The target is the S23 ribosomal protein from Saprospira, or possibly one domain of it.

Target sequence: MAYPNFKQSLVWQKTAGFCKALQLGLNSCEQSWYKDSLLLTASRAVNQVALGQEQFHKMAQEQYLLDARQSLSECRSMLALGLELQLLGPNIQEELEAKANEAAAVLYGLVKHLRKQSAAN

Starting nanobody, numbered sequentially rather than by an antibody scheme: QVQLVESGGGLVQPGRSLRLSCAASGYTISDEFVAWYRQAPGKQRELVASIIDEDFIIYADSVKGRFTISRDNGKNTVYLQMNSLKPEDTAVYYCNVGFDGYWGQGTQVTVSS

Backbone model:
Amino acid sequence: MAYPNFKQSLVWQKTAGFCKALQLGLNSCEQSWYKDSLLLTASRAVNQVALGQEQFHKMAQEQYLLDARQSLSECRSMLALGLELQLLGPNIQEELEAKANEAAAVLYGLVKHLRKQSAAN
Amino acid sequence: QVQLVESGGGLVQPGRSLRLSCAASGYTISDEFVAWYRQAPGKQRELVASIIDEDFIIYADSVKGRFTISRDNGKNTVYLQMNSLKPEDTAVYYCNVGFDGYWGQGTQVTVSS
């Protein structure tokens, strides 16, 4: 059996793209605790997506995707906090939030798709 | 049983428009992920546009403002309106439904003087 190539999936690409956007957008942030925490949380979402793509059973895939979306929600909370603490400018925060929302939409869309396949009986 | 039939490709001059269609049968596309991908010779297939569900649309940066994805649930058909075409848009365009589920055969779009 060949190993799945999660890098070719849209869900991985959008989640990884958010992580890349975070790295670029946080480049000038001098508060290491904020930058490191946010990047670590975003990378967890990327890893959860990859783990989900490696599952043989779609039920197991769904839980990894839900965990990934939870990590993205944490990132969105951290982005809002960054604006409140003046660690991010409003334009950068808005841009990063839009990327997070794209990734979350793809994740939830895939979860809805998997649930429809499981409910067909 | 499931069929995706793409049409509307062709040879056009830069600056012109084309409308691609993807008619689905044996599968209902409402509430479903639908997308257009393209693949130019020697390049990897790339996402052009997608409707994730009823409320969320994603475009590749290279086509934003020029291309519009839409669907007609009554005709079970996905469209890609391509305006202001450039030579860089030359590729085989593929319709995709259900994430990894179903793919069309592809339709060639060639933009050349």
């Amino acid at each position: 059996m060949a190993y799945p190539n999660f890098k070719q999936s849209l869900v991985w690409q959008k989640t990884a793209g958010f992580c890349k956007a975070l790295q670029l957008g946080l480049n000038s942030c001098e508060q290491s605790w904020y930058k490191d925490s946010l990047l670590l949380t975003a990378s967890r979402a990327v890893n959860q997506v990859a783990l989900g793509q490696e599952q043989f059973h779609k039920m197991a895939q769904e839980q990894y995707l839900l965990d990934a979306r939870q990590s993205l929600s944490e990132c969105r909370s951290m982005l809002a906090l960054g604006l409140e603490l003046q660690l991010l400018g409003p334009n950068i925060q808005e841009e990063l939030e839009a990327k997070a929302n794209e990734a979350a939409a793809v994740l939830y869309g895939l979860v809805k798709h998997l649930r429809k396949q499981s409910a067909a009986n | 049983q499931v069929q995706l039939v793409e049409s509307g490709g062709g040879l056009v001059q830069p600056g012109r428009s084309l409308r691609l269609s993807c008619a689905a049968s044996g599968y209902t596309i409402s509430d479903e992920f639908v997308a257009w991908y393209r693949q130019a010779p020697g390049k990897q297939r790339e996402l052009v546009a997608s409707i994730i569900d009823e409320d969320f649309i994603i475009y590749a940066d290279s086509v934003k403002g020029r291309f519009t994805i839409s669907r007609d649930n009554g005709k079970n058909t996905v469209y890609l309106q391509m305006n202001s075409l450039k030579p860089e848009d030359t590729a085989v365009y593929y319709c995709n439904v259900g994430f990894d589920g179903y793919w069309g055969q592809g339709t060639q779009v060639t933009v050349s003087s």

All structures and binding outcomes here are predictions, and none has been tested by experiment.

With Phe33Val in CDR1 and Gly98Leu in CDR3, the binder's predicted hold on the target loosens sharply. In the starting design, Phe33 rests against the target's Leu10, and the Gly98 backbone hydrogen-bonds to the target's His113. The variant cannot be placed reliably, so neither change can be singled out.

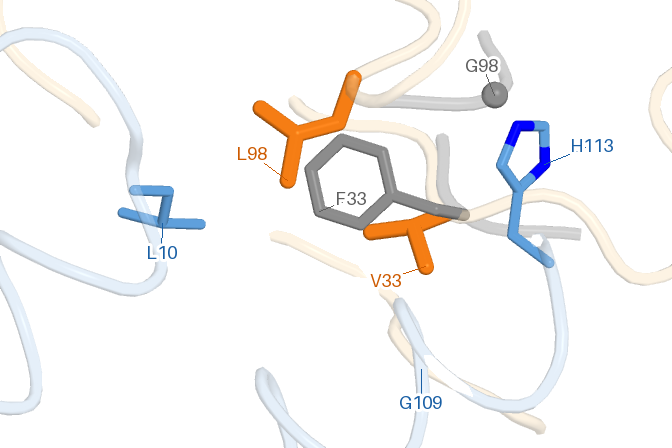
Phe33Val and Gly98Leu near target Leu10, Gly109 and His113, with old side chains gray, new ones orange and target residues blue. Here and below, any dashes link polar atoms that lie close in one sampled model; some don't hold up in repeat predictions, and the text doesn't count them.

Combining Asp53Ser and Ile58Val in CDR2 with Phe99Ser in CDR3 probably gives a much worse binder. Asp53 only grazes the target's Lys112, but Ile58 lies against target Lys14 and Glu102, and Phe99 covers target Gly109, Leu110 and His113. No convincing complex forms, perhaps because so much nonpolar surface is removed.

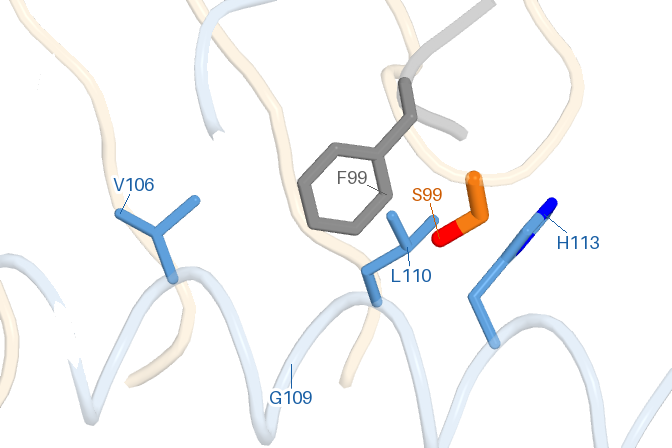
Phe99Ser laid onto the parent's pose, with target Val106, Gly109, Leu110 and His113.

Modelling Glu32Asp, Glu54Asp and Phe56Thr together suggests poorer binding. Binder Glu32 hydrogen-bonds to target His113 and forms a salt bridge with Lys116, whereas Asp32 here only brushes His113. Position 54, previously free, takes over the salt bridge. Thr56 keeps little of the phenylalanine's contact with target Glu102 and Ala105. The whole binder shifts and makes new hydrogen bonds to target Leu10, Lys14 and His113, which apparently do not compensate.

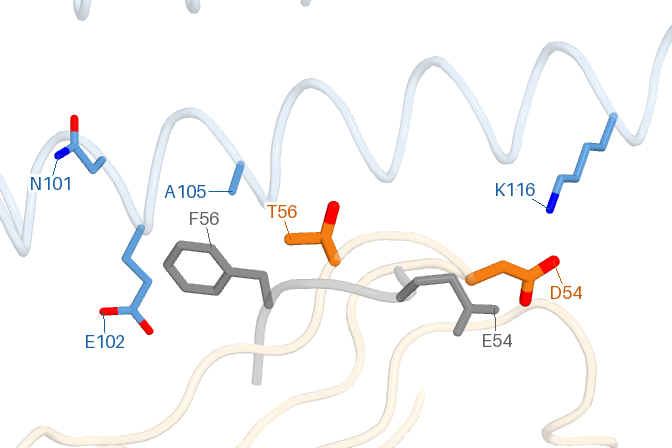
Phe56Thr and Glu54Asp with target Asn101, Glu102, Ala105 and Lys116.

The Glu32Arg design is predicted to be far weaker than the parent sequence, which is still the starting nanobody. An acid paired with the target's His113 and Lys116 becomes a long, positive side chain, and the binder finds no dependable position. Repulsion from Lys116 is a likely cause.

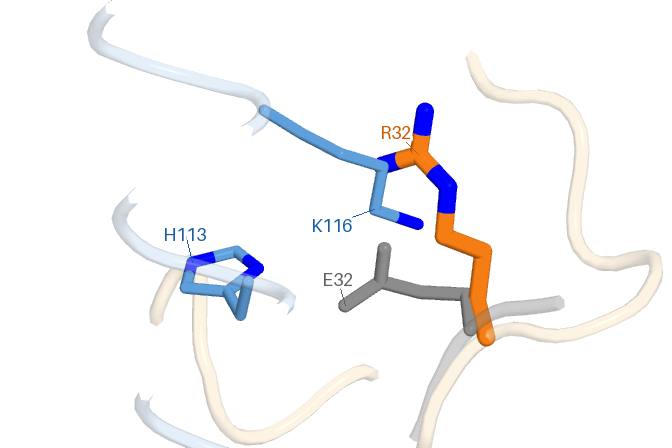
Glu32Arg laid onto the parent's pose, with target His113 and Lys116.

Phe33Tyr, Phe56Thr and Gly98Gln are expected to leave a much poorer binder. They alter the residues that meet target Leu10, the Glu102 and Ala105 patch, and His113, respectively, and no trustworthy complex results. Both designs that enlarge binder Gly98 lose their pose, so room there may be limited, though each carries other changes.

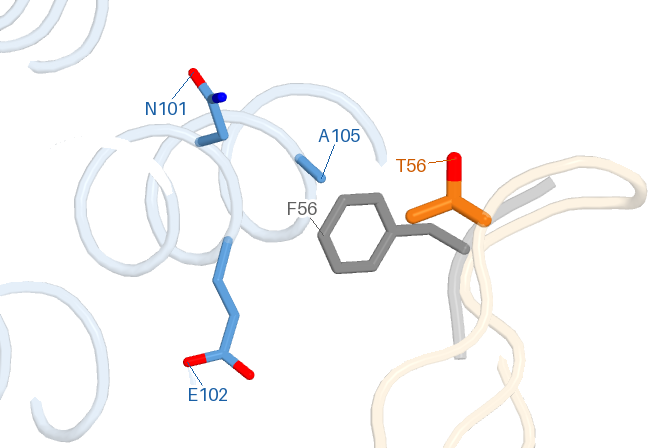
Phe56Thr with target Asn101, Glu102 and Ala105.

In the model, Asp53Thr with Phe99Tyr probably impairs recognition of the target. Thr53 trades a faint contact with target Lys112 for faint ones with Ala105, Tyr108 and Gly109. Tyr99 keeps the ring's contacts with target Gly109, Leu110 and His113 and adds Leu10. The contacts do not explain the decline, although a hydroxyl may be costly on this largely nonpolar patch.

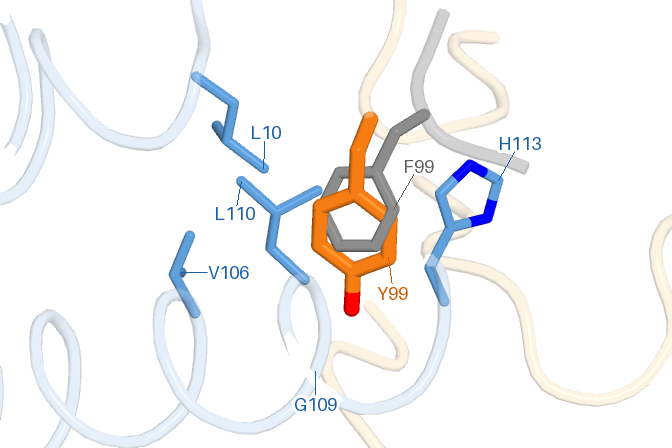
Phe99Tyr with target Leu10, Val106, Gly109, Leu110 and His113.

With Glu32Asp alone, the predicted hold tightens. The shorter acid keeps the hydrogen bond to target His113 and the salt bridge to Lys116, and now also nestles against the histidine. The backbones of binder Thr28 and Ser30 gain hydrogen bonds to Lys116, suggesting that the shorter reach draws CDR1 closer to the target helix. This design becomes the parent sequence.

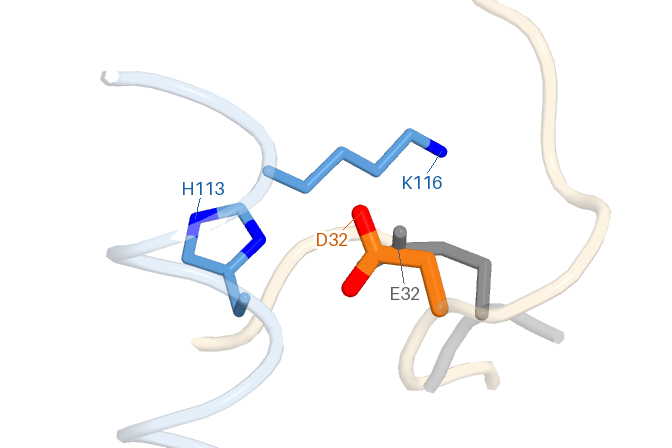
Glu32Asp with target His113 and Lys116.

Adding Ser30Asp and Gly101Glu probably makes a better binder. Position 30 keeps its hydrogen bond to target Lys116, which uses the backbone. In CDR3, where Gly101 had no lasting contact, Glu101 forms a salt bridge with target Lys58 and leans on His113. Binder Ile52 also gains contact with target Ala105. The added acids plausibly suit this lysine-bearing surface, though their contributions cannot be separated. Both are carried forward.

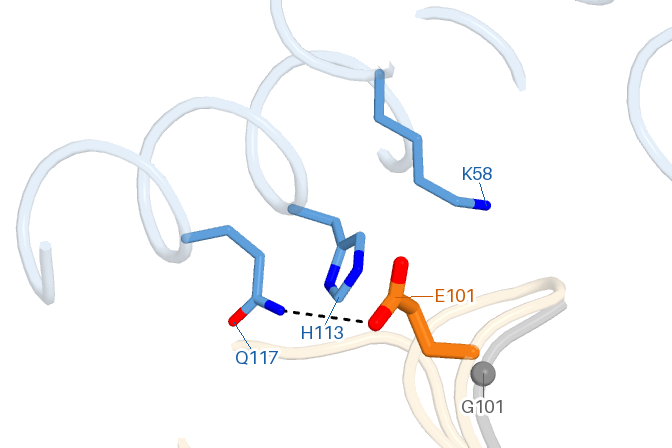
Gly101Glu with target Lys58, His113 and Gln117.

The prediction for Phe33Val, Phe56Thr and Ile58Leu together is better binding. Position 33 moves from target Leu10 to Gly109. Thr56 keeps target Ala105 but releases Asn101 and Glu102, and Leu58 exchanges target Lys14 for Leu10 while keeping Glu102. Binder Phe99 leaves His113 and gains target Leu10, Val11 and Val106, while Asp32 loses its salt bridge. Removing the ring at 33 may let Phe99 settle among these hydrophobic residues. Phe33Val and Phe56Thr both appeared in weaker designs, so their value may depend on their neighbours. All three changes enter the parent sequence.

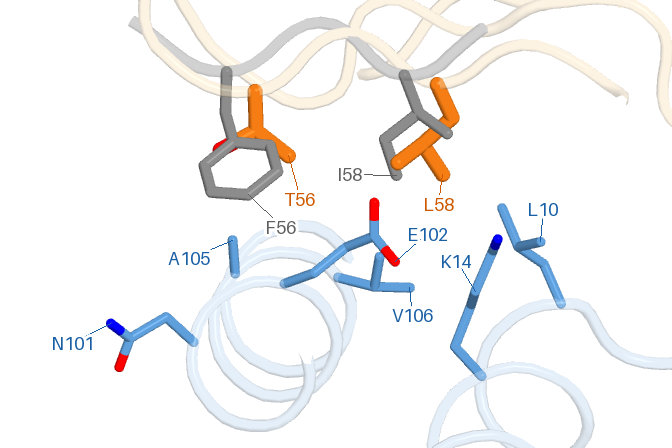
Ile58Leu and Phe56Thr with target Leu10, Lys14, Asn101, Glu102, Ala105 and Val106.

The design carrying Asp30Ser, Val33Ile and Leu58Ile is predicted to be weaker than this parent. Ser30 preserves the backbone bond to target Lys116, but Ile33 leaves target Gly109 and only skims Leu10, and Ile58 turns from Leu10 back to Lys14. Binder Phe99 slips from Leu10 to His113, and Gly98 regains a hydrogen bond to that histidine as Glu101 loses one. The hydrophobic arrangement seems partly undone.

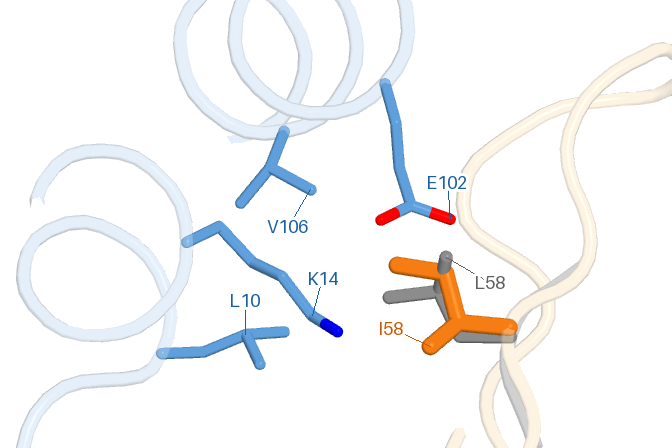
Leu58Ile with target Leu10, Lys14, Glu102 and Val106.

Thr56Ala is expected to leave a poorer binder. The threonine sits against the target's Ala105, while alanine scarcely reaches it. Since nothing else is changed, position 56 probably needs more than a methyl group to cover this spot.

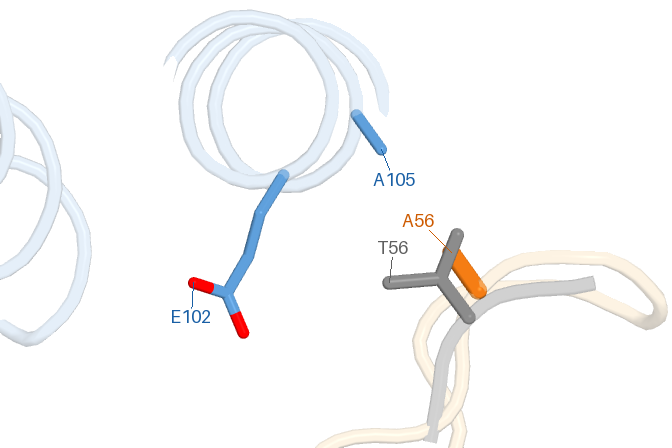
Thr56Ala with target Glu102 and Ala105.

Per the model, Tyr27Asn with Asp32Thr probably impairs recognition severely. Asn27 loses the tyrosine's contact with target Lys116, and Thr32 gives up target His113, only grazing the lysine. The backbone bonds from binder Thr28 and Asp30 to Lys116 disappear too, as does the contact of Val33 with target Gly109. CDR1 appears to come away as a unit.

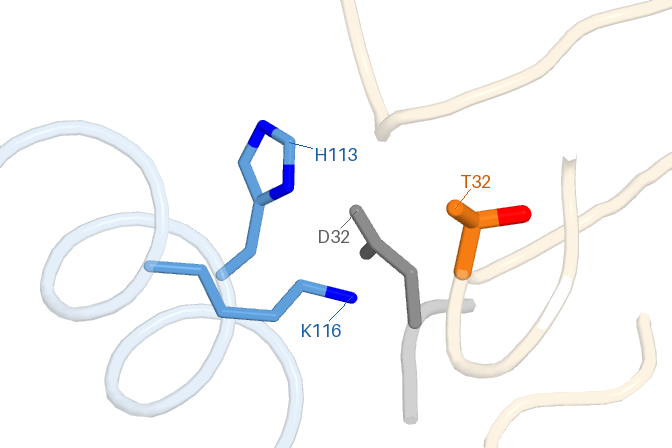
Asp32Thr with target His113 and Lys116.

With Ile29Val, Val33Leu and Leu58Val, the predicted hold loosens greatly. Position 29 loses its slight touch on target Lys116, Leu33 meets target Leu10 instead of Gly109, and Val58 reaches only target Glu102. Binder Tyr27, Thr28 and Asp30 all release Lys116. Even swaps among similar aliphatic residues can apparently unseat this loop.

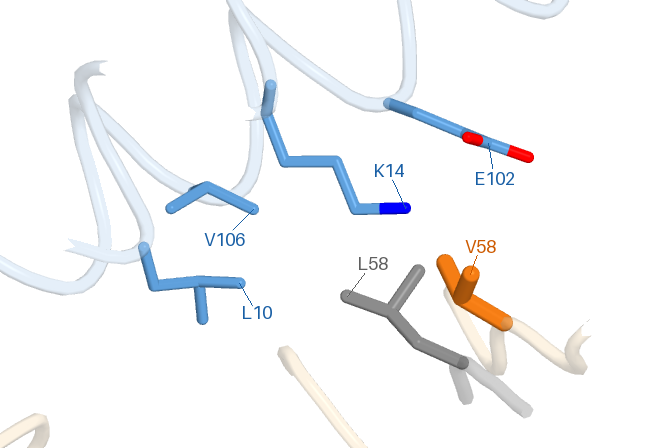
Leu58Val with target Leu10, Lys14, Glu102 and Val106.

Leu58Tyr probably makes a much worse binder. The leucine spans the target's Leu10 and Glu102, whereas tyrosine contacts only Lys14, and binder Phe99 again meets target His113. This single change suggests that the site needs an aliphatic shape able to reach Leu10, which a larger ring does not supply.

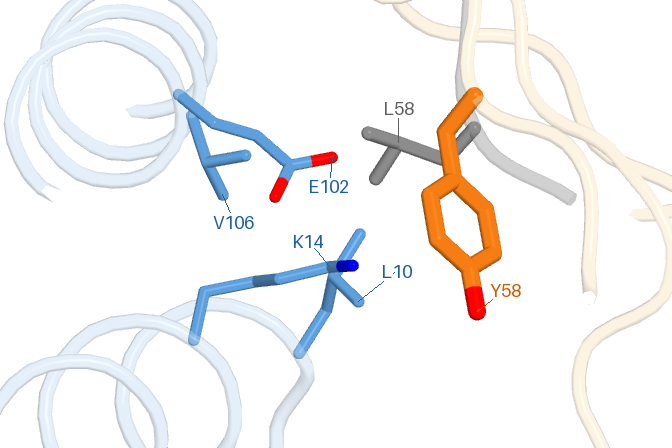
Leu58Tyr with target Leu10, Lys14, Glu102 and Val106.

Modelling Val33Ile, Leu58Ile and Glu101Ala suggests poorer binding. As before, Ile33 leaves target Gly109 and Ile58 exchanges target Leu10 for Lys14. Ala101 forfeits the salt bridge to target Lys58 and the hydrogen bond to His113, which it now hardly reaches. The same isoleucine pair accompanied a decline with Glu101 present, so the acid's own share is uncertain.

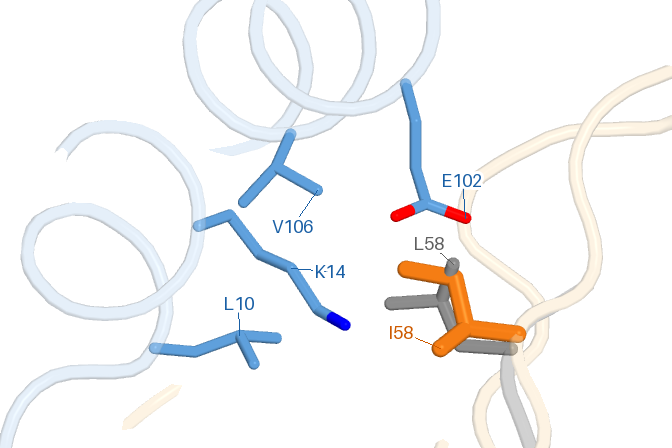
Leu58Ile with target Leu10, Lys14, Glu102 and Val106.

The design with Asp32Val and Val33Ile is predicted to be far weaker. Ile33 stays on target Gly109 this time, but Val32 cannot replace the aspartate's hydrogen bond to target His113 and makes no stable contact. Binder Tyr27, Thr56 and Phe99 lose target Lys116, Ala105 and Leu10, respectively. Alongside the arginine and threonine results, this points to a need for an acid at 32.

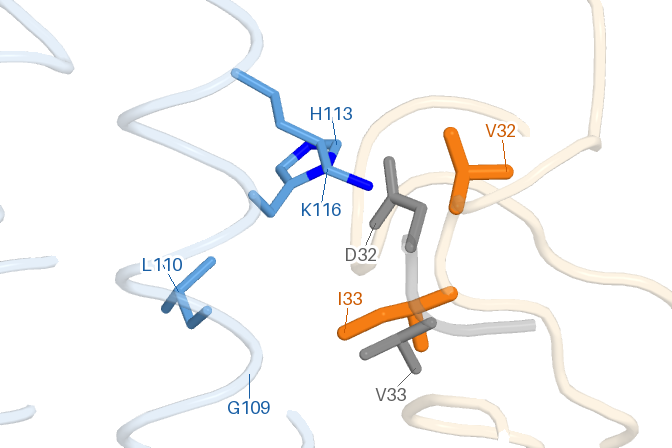
Asp32Val and Val33Ile with target Gly109, Leu110, His113 and Lys116.

Ile29Glu with Ile52Ala is expected to leave a much poorer binder. Ile29 has only marginal contact with target Lys116, while Ile52 in CDR2 covers target Ala105 and Val106. The variant has no reliable placement. Lost hydrophobic cover at 52, or a charge that disturbs CDR1 at 29, could be responsible.

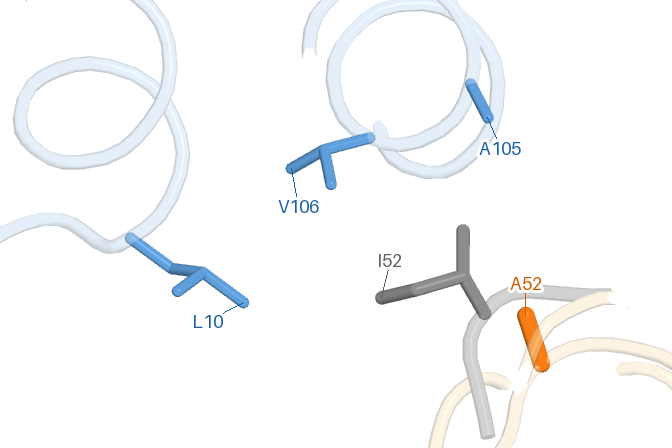
Ile52Ala laid onto the parent's pose, with target Leu10, Ala105 and Val106.

The best design overall carries Ser30Asp, Glu32Asp, Phe33Val, Phe56Thr, Ile58Leu and Gly101Glu. It is predicted to bind far better than the starting nanobody, with a confidently modelled interface.

Final sequence: QVQLVESGGGLVQPGRSLRLSCAASGYTIDDDVVAWYRQAPGKQRELVASIIDEDTILYADSVKGRFTISRDNGKNTVYLQMNSLKPEDTAVYYCNVGFDEYWGQGTQVTVSS

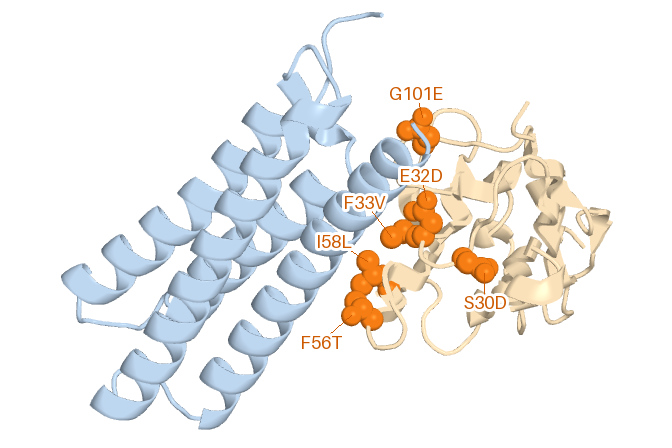
The final complex, with the target pale blue, the binder pale orange and side chains that differ from the start as orange spheres.

The predictions favor a closely fitted hydrophobic centre on this helical target. Binder Phe99 covers target Leu10, Val11, Val106, Gly109 and Leu110. Around it, they favor a small valine at 33 over target Gly109, leucine at 58 reaching target Leu10 and Glu102, and Ile52 and Thr56 against target Ala105. Contact between Phe99 and target His113 returns in several weaker designs, so it is not worth pursuing for its own sake.

At the polar edge, the predictions favor acids: a short aspartate at binder position 32 bonding to target His113, and glutamate at 101 bridging target Lys58 and His113. Binder Tyr27 and the backbones of Thr28 and Asp30 hold target Lys116, while Tyr102 hydrogen-bonds to target Gln117.

The clearest changes to avoid in the binder, each tested alone, are arginine at 32, tyrosine at 58 and alanine at 56. With less certainty, because they come only in combinations, the predictions also disfavor neutral residues at 32, anything larger than valine at 33, isoleucine or valine at 58, shrinking Ile52, and replacing Tyr27, Ile29, Gly98 or Phe99.